Fitting a minibinder to a bacterial glutaredoxin

How does a small helical protein grip a surface that mixes charges, aromatic rings and bare backbone? This site on a bacterial glutaredoxin has all three, spread over loops and helices, and any polar group that a binder covers gives up its bonds to water. We explore the problem through a ranked series of variants of a 93-residue minibinder. All structures and binding outcomes here come from computation, and none has been measured.

The target sequence is: MVVVEIYTRPGCGYCTHAKRLLSSKGIKFSEYDVYRNPERVSEMRRRTGGRTYPQLLINDKAMGGFDDLLKLEQSNLLLKLSG

The starting binder is: SLRDRIVDRVFAAYADRLARAIRRGDYDAQDEVMDEVGDVILDAFEKYLSSPREVAAYADVVGAALVDVMEAAVRNGMPPDEALRRVKRRLRQ

The predicted pose of the binder on its target:
């Protein structure tokens, strides 16, 4: 079982693209919107070291942002998460 | 309209930076620009809307349209005026 988590913010166009890509591949994910839950900003920084959005984690491992998700898709690794 | 005025302001302030980041393949710069754009959009809508949910929804729509259009504009060499018109057209849909 694969756990996918994404940290997002409103107005983040790449957050929208990331969610769109995940959904298009049938990948279930948990979204943490930091505007609605400001405490999640510090959580994101601890877990990922990143300060921009989105931030993606797969099985608790920080995977980076939208460009990193796109690399996974281009390498045909993303579909392995839909199961 | 309020959306048009916000789009004009965002485009004037950020379109060139975003286009340069896209052309360079500089993903960190792209993300940073869009985070700043998100702050500007949220601040602008908060001045006119009282519902946080409504503000966030509008910000998401504007941000997504900006990214979509600017990526196409850089890829196709689209003039800034045409890119701006396309953003506004997308927002009316």
């Amino acid at each position: 079982m694969v756990v996918v988590e994404i940290y997002t913010r409103p107005g983040c166009g790449y957050c929208t693209h990331a969610k769109r890509l995940l959904s298009s591949k049938g990948i279930k994910f948990s979204e943490y919107d930091v505007y609605r839950n400001p405490e999640r900003v510090s959580e994101m920084r601890r877990r990922t070291g990143g300060r921009t959005y989105p931030q993606l984690l797969i099985n608790d491992k920080a995977m980076g942002g939208f460009d990193d998700l796109l690399k996974l898709e281009q390498s045909n690794l993303l579909l392995k998460l839909s199961g | 309209s309020l959306r048009d005025r916000i789009v004009d302001r965002v485009f004037a302030a950020y379109a060139d930076r975003l286009a340069r980041a896209i052309r360079r393949g500089d993903y960190d710069a792209q993300d940073e620009v869009m985070d700043e754009v998100g702050d500007v959009i949220l601040d602008a809508f908060e001045k006119y809307l009282s519902s946080p949910r409504e503000v966030a929804a509008y910000a998401d729509v504007v941000g997504a349209a900006l990214v979509d259009v600017m990526e196409a504009a850089v890829r196709n060499g689209m003039p800034p005026d045409e890119a701006l018109r396309r953003v506004k057209r997308r927002l009316r849909q």

The binder meets the target through its second and third helices. Each trial edits the current lead, initially the starting design, and is compared with it.

What happens with Leu42→Phe, at a second-helix position that rests against the target's Pro10 and Tyr35? Computed binding goes down sharply. The variant has no reliable placement on the target, so its contacts cannot be read, but a rigid ring may fit poorly in the space that leucine fills.

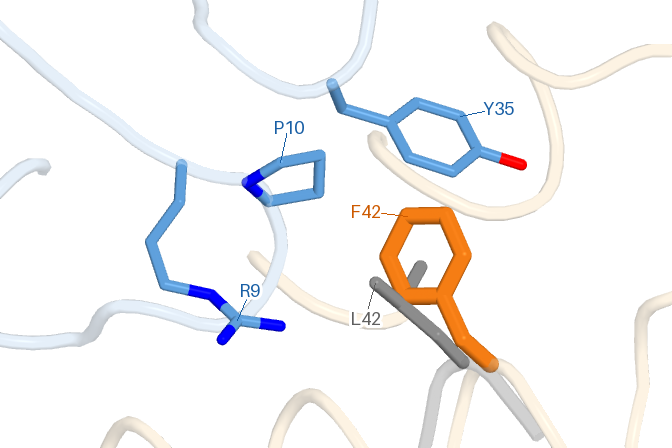
Leu42→Phe is laid onto the earlier design's pose near target Arg9, Pro10 and Tyr35, with the old side chain gray, the new one orange and target residues blue. In every panel, a dashed line is a polar contact in that particular model; some don't hold up in repeat predictions, and the text doesn't count them.

On the third helix, binder Asp60 hydrogen-bonds to the backbone of target Gly11. How does Asp60→Gly fare? It underperforms badly in silico, and its position on the target becomes uncertain. Glycine has no side chain to accept that bond and also tends to loosen a helix, so either effect could contribute.

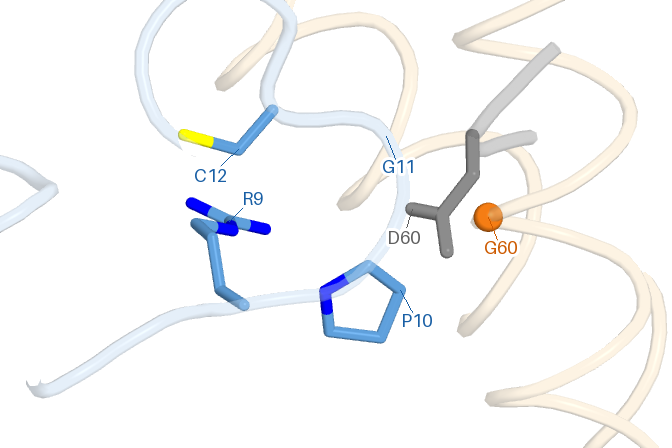
Asp60→Gly is shown with target Arg9, Pro10, Gly11 and Cys12.

Binder Asp35 touches target Thr52, hydrogen-bonds to the backbone of target Tyr53 and bonds through its own backbone to target Arg9. Binder Glu46 hydrogen-bonds to target Tyr35. What follows from Asp35→Thr together with Glu46→Val? Computed binding goes far down, leaving no dependable model of the complex. Valine cannot replace glutamate's bond and threonine may not reach as aspartate does, but the trial cannot divide the blame.

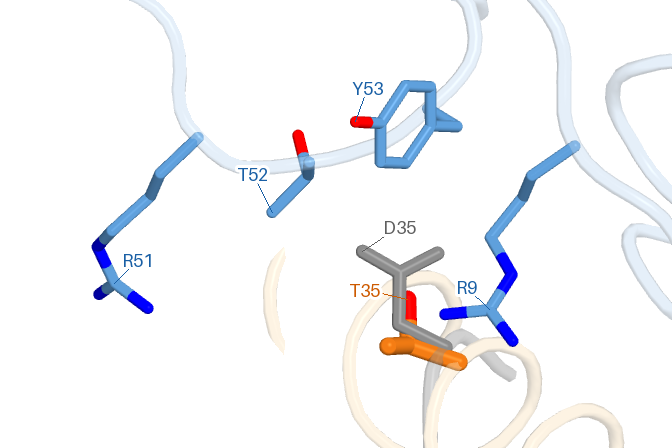
Asp35→Thr is shown with target Arg9, Arg51, Thr52 and Tyr53.

What about Asp35→Trp alone, at that same link to target Arg9, Thr52 and Tyr53? This variant underperforms in silico and cannot be placed with confidence. Both trials at this position are consistent with a need for a compact carboxylate beside the target's backbone.

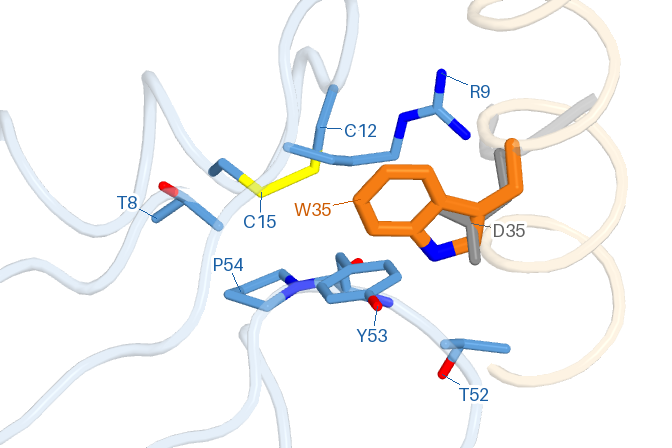
Asp35→Trp is laid onto the earlier design's pose among target residues including Arg9, Cys12, Thr52 and Tyr53.

Binder Ala64, on the third helix, lies against target Thr16. What does Ala64→Ile do? Computed binding goes up, and the variant becomes the current lead. Isoleucine reaches target Gly13 and His17 as well as Thr16, probably covering surface that a methyl group leaves open. Elsewhere, binder Arg53 no longer sits near the like charge of target Arg36, which may help. The gain comes even though binder Val67 loses touch with target His17 and binder Asp68 loses its salt bridge to target Arg20.

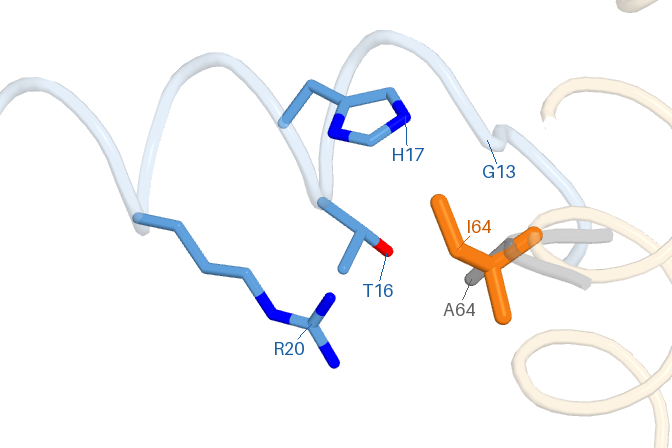
Ala64→Ile is shown with target Gly13, Thr16, His17 and Arg20.

How does the binder respond to Ala59→Gly with Asp60→Asn, where the alanine touches target Pro10 and the aspartate bonds to target Gly11? The pair underperforms by a wide margin in silico, and the binder sits differently. Its Gly59 only grazes target Gly11 and Gly13, while its Asn60 lies along target Cys12, Gly13 and Tyr14 and bonds to the Gly13 backbone. Aspartate may help hold the original alignment, although the added glycine could also be responsible.

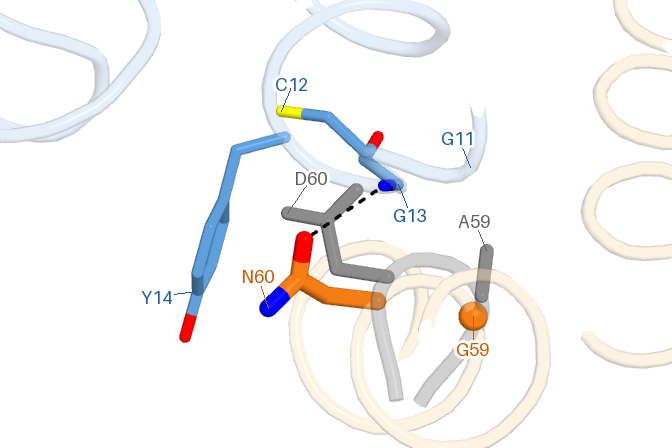
Asp60→Asn and Ala59→Gly are shown with target Gly11 through Tyr14, the old binder laid onto the new pose.

Binder Leu18, on the first helix, has no regular contact with the target. Binder Asp31, on the second, touches target Thr52 and lies near target Asp67. What comes of Leu18→Phe with Asp31→Ser? The variant outperforms the current lead in silico, and both edits are carried forward. The phenylalanine reaches target Tyr14, while the serine keeps the Thr52 contact without setting one negative charge beside another. Binder Asp35 and Glu46 also settle against target Arg9 and Tyr35, respectively, though binder Arg53 is again near target Arg36. Aromatic contact and reduced repulsion are both plausible causes.

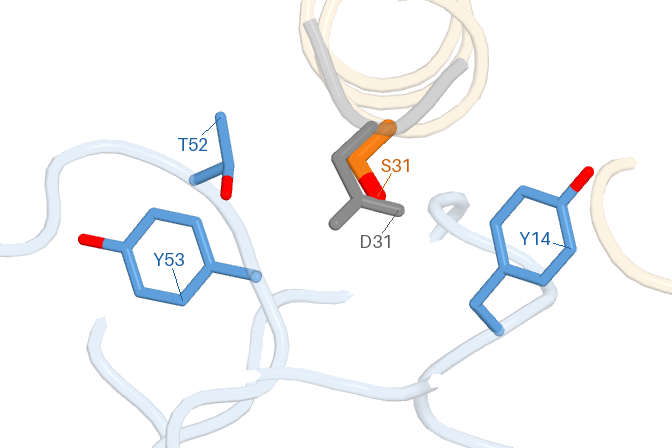
Asp31→Ser is shown with target Tyr14, Thr52 and Tyr53.

Binder Ala44 belongs to the second helix but makes no lasting target contact. What is the effect of Ala44→Tyr? Computed binding stays about level, and the edit is not kept. Tyrosine does not engage the target either, which probably explains the indifference, although binder Glu46 fits less closely against target Tyr35.

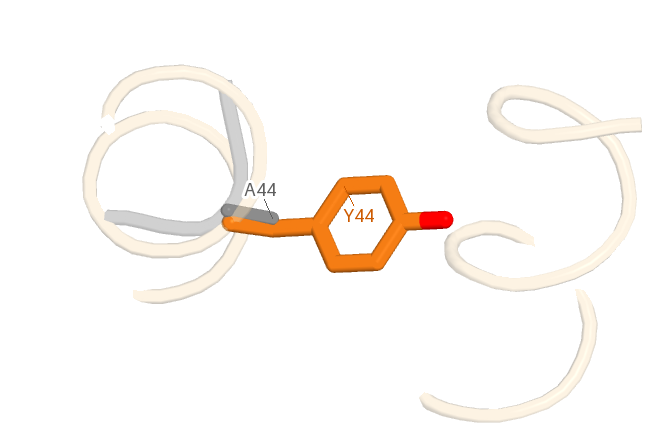
Ala44→Tyr is shown with no target residue near enough to draw.

Binder Ile41 just brushes target Gly11, and binder Gly63 skims target Gly11 and Gly13. How do Ile41→Val and Gly63→Pro fare together? Computed binding goes down steeply. The valine makes no sustained contact, the proline presses on target Gly11, and packing is lost at target Arg9, Pro10 and Tyr35, though some is gained at Thr52. Proline may distort the third helix or crowd the target's loop, but its effect is not separated from the valine's.

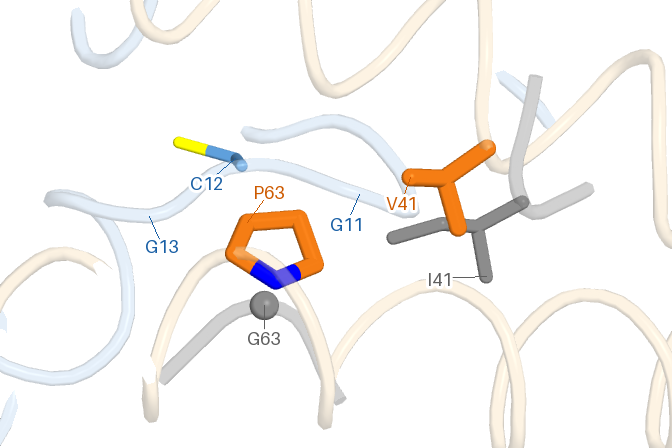
Gly63→Pro and Ile41→Val are shown with target Gly11, Cys12 and Gly13.

On the third helix, binder Val67 covers target Gly13 and Tyr14. Where does Val67→Leu take the design? It outperforms the current lead in silico and takes its place. Leucine touches the same residues, while binder Phe18 eases off target Tyr14, binder Glu71 loses its hydrogen bond to that tyrosine, and binder Ala56 leaves target Tyr35. These contacts do not explain the gain. Leucine's shape or its greater preference for helices might.

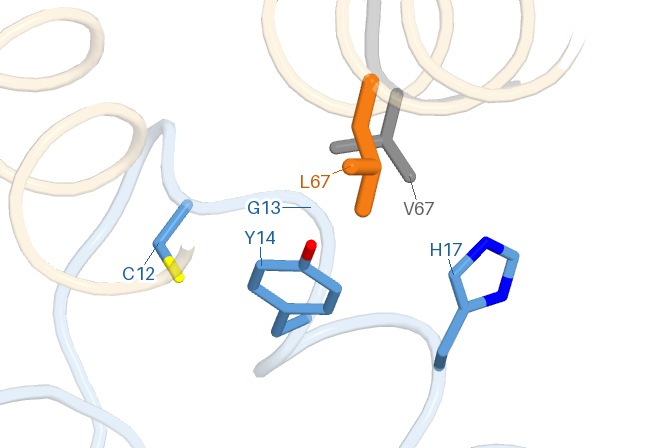
Val67→Leu is shown with target Cys12, Gly13, Tyr14 and His17.

What happens when binder Tyr27, which leans on target Asp67 from the second helix, receives the edit Tyr27→Glu? Computed binding is essentially unchanged, and tyrosine stays. Glutamate maintains the contact while bringing like charges together. Perhaps water screens the repulsion here.

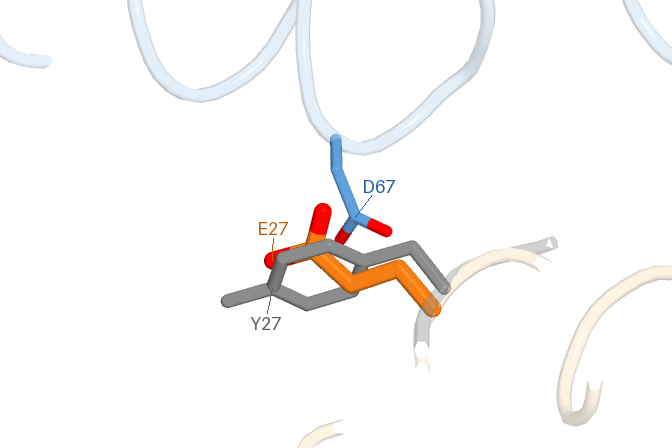
Tyr27→Glu is shown with target Asp67.

Binder Ile64 spans target Gly13, Thr16 and His17, and binder Leu67 meets target Gly13 and Tyr14. What do Ile64→Thr and Leu67→Phe produce? The variant heavily underperforms in silico. Threonine hydrogen-bonds to target Thr16 but gives up isoleucine's broader coverage, and phenylalanine extends to target His17. The new bond may be poor compensation for lost nonpolar contact, or the ring may be too bulky.

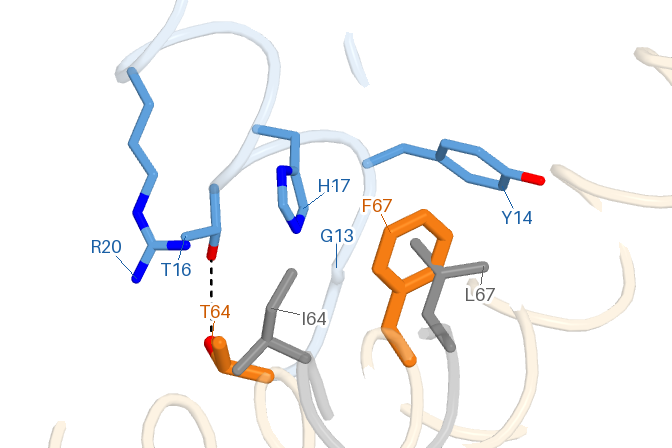
Leu67→Phe and Ile64→Thr are shown with target Gly13, Tyr14, Thr16, His17 and Arg20.

Return to binder Leu42, beside target Pro10 and Tyr35. What does swapping it for its isomer, Leu42→Ile, do? Computed binding goes down a long way. The binder adopts another orientation, with the isoleucine against target Thr16, His17 and Arg20. Since phenylalanine also fares poorly here, the position seems to need leucine's particular shape as well as its hydrophobicity.

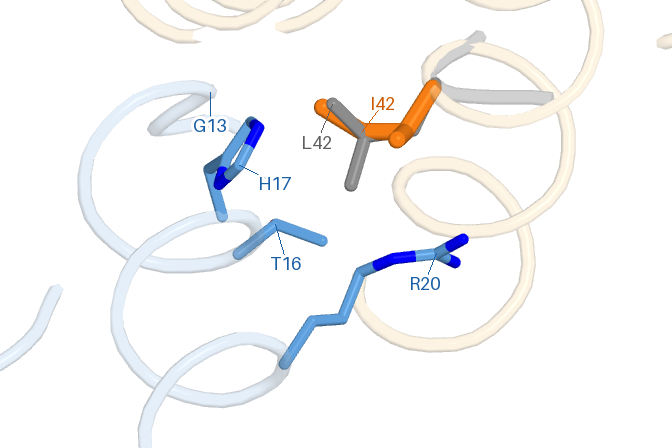
Leu42→Ile is shown with target Gly13, Thr16, His17 and Arg20, the old binder laid onto the new pose.

How does Leu67→Tyr perform on its own, at the binder's contact with target Gly13 and Tyr14? In silico it underperforms greatly. Like phenylalanine, tyrosine keeps those neighbors and adds target His17, so touching more residues is no guarantee of a better fit. Across the side chains tried here, a medium aliphatic one appears to suit the space better than a ring.

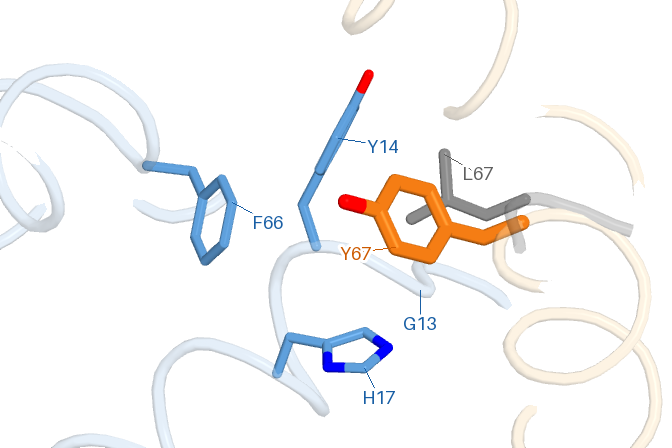
Leu67→Tyr is shown with target Gly13, Tyr14, His17 and Phe66.

Binder Ser31 sits against target Thr52. What is the result of Ser31→Gln? Computed binding goes down markedly. The binder shifts, and the glutamine touches and hydrogen-bonds to target Asp33 instead. Serine and aspartate both allow the original arrangement, which suggests that glutamine is too long for it.

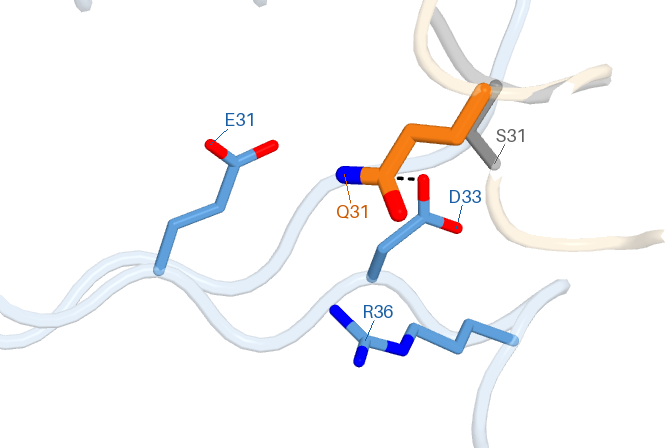
Ser31→Gln is shown with target Glu31, Asp33 and Arg36, the old binder laid onto the new pose.

In the current lead, binder Phe18 makes only glancing contact with target Tyr14. What does Phe18→Val do? The variant underperforms severely in silico. Valine has no steady reach to the target, while binder Tyr27 now meets target Tyr14 and Phe66, and binder Ala56 regains target Tyr35. Losing so light a contact hardly explains the drop. The large ring may also brace the binder's helices around target Tyr14.

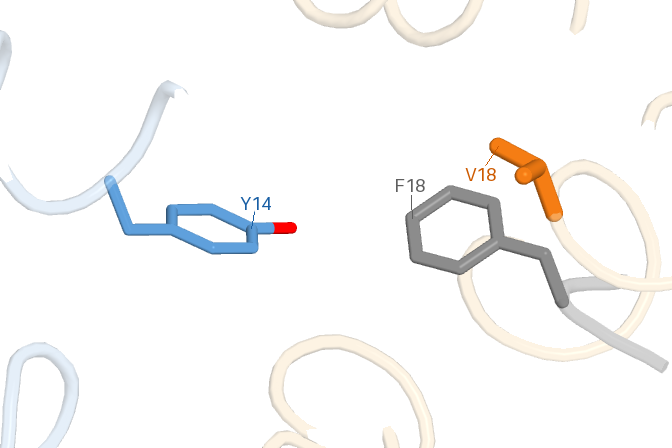
Phe18→Val is shown with target Tyr14.

The best design overall carries Leu18→Phe, Asp31→Ser, Ala64→Ile and Val67→Leu. It far outperforms the start in silico, and its interface is predicted with confidence.

Its sequence is: SLRDRIVDRVFAAYADRFARAIRRGDYDAQSEVMDEVGDVILDAFEKYLSSPREVAAYADVVGIALLDVMEAAVRNGMPPDEALRRVKRRLRQ

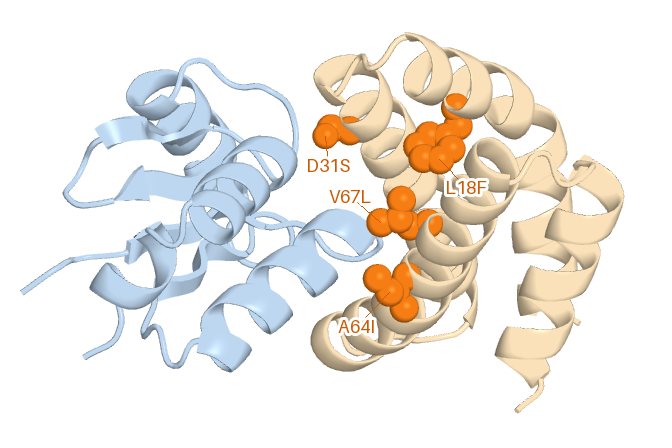
The whole final complex is shown with the target pale blue, the binder pale orange and the side chains that differ from the start as orange spheres.

What, then, does this target want from a binder? The predictions favor well-fitted aliphatic side chains in two places. Binder Ile64 and Leu67 together cover the target helix bearing Gly13, Tyr14, Thr16 and His17, while binder Leu42 meets target Pro10 and Tyr35. They also favor a large aromatic residue at binder position 18 paired with a small neutral one at 31, near target Tyr14 and Thr52 respectively.

Among the polar contacts, the predictions favor keeping binder Asp35 and Asp60, which bond to the target backbone at Tyr53 and Gly11. The modelled interface also joins binder Gln30 and Met34 to target Tyr14, binder Asp39 to target Arg9, binder Glu46 to target Tyr35 and binder Asp68 to target His17, though no trial tests these individually. Binder positions 27 and 44 tolerate the one replacement tried at each.

On the binder, the predictions argue against rings at 35, 42 and 67, isoleucine at 42, a long side chain at 31, a small one at 18 and glycine at 60. Less certainly, because they come in paired edits, they also disfavor glycine at 59, proline at 63 and threonine at 64.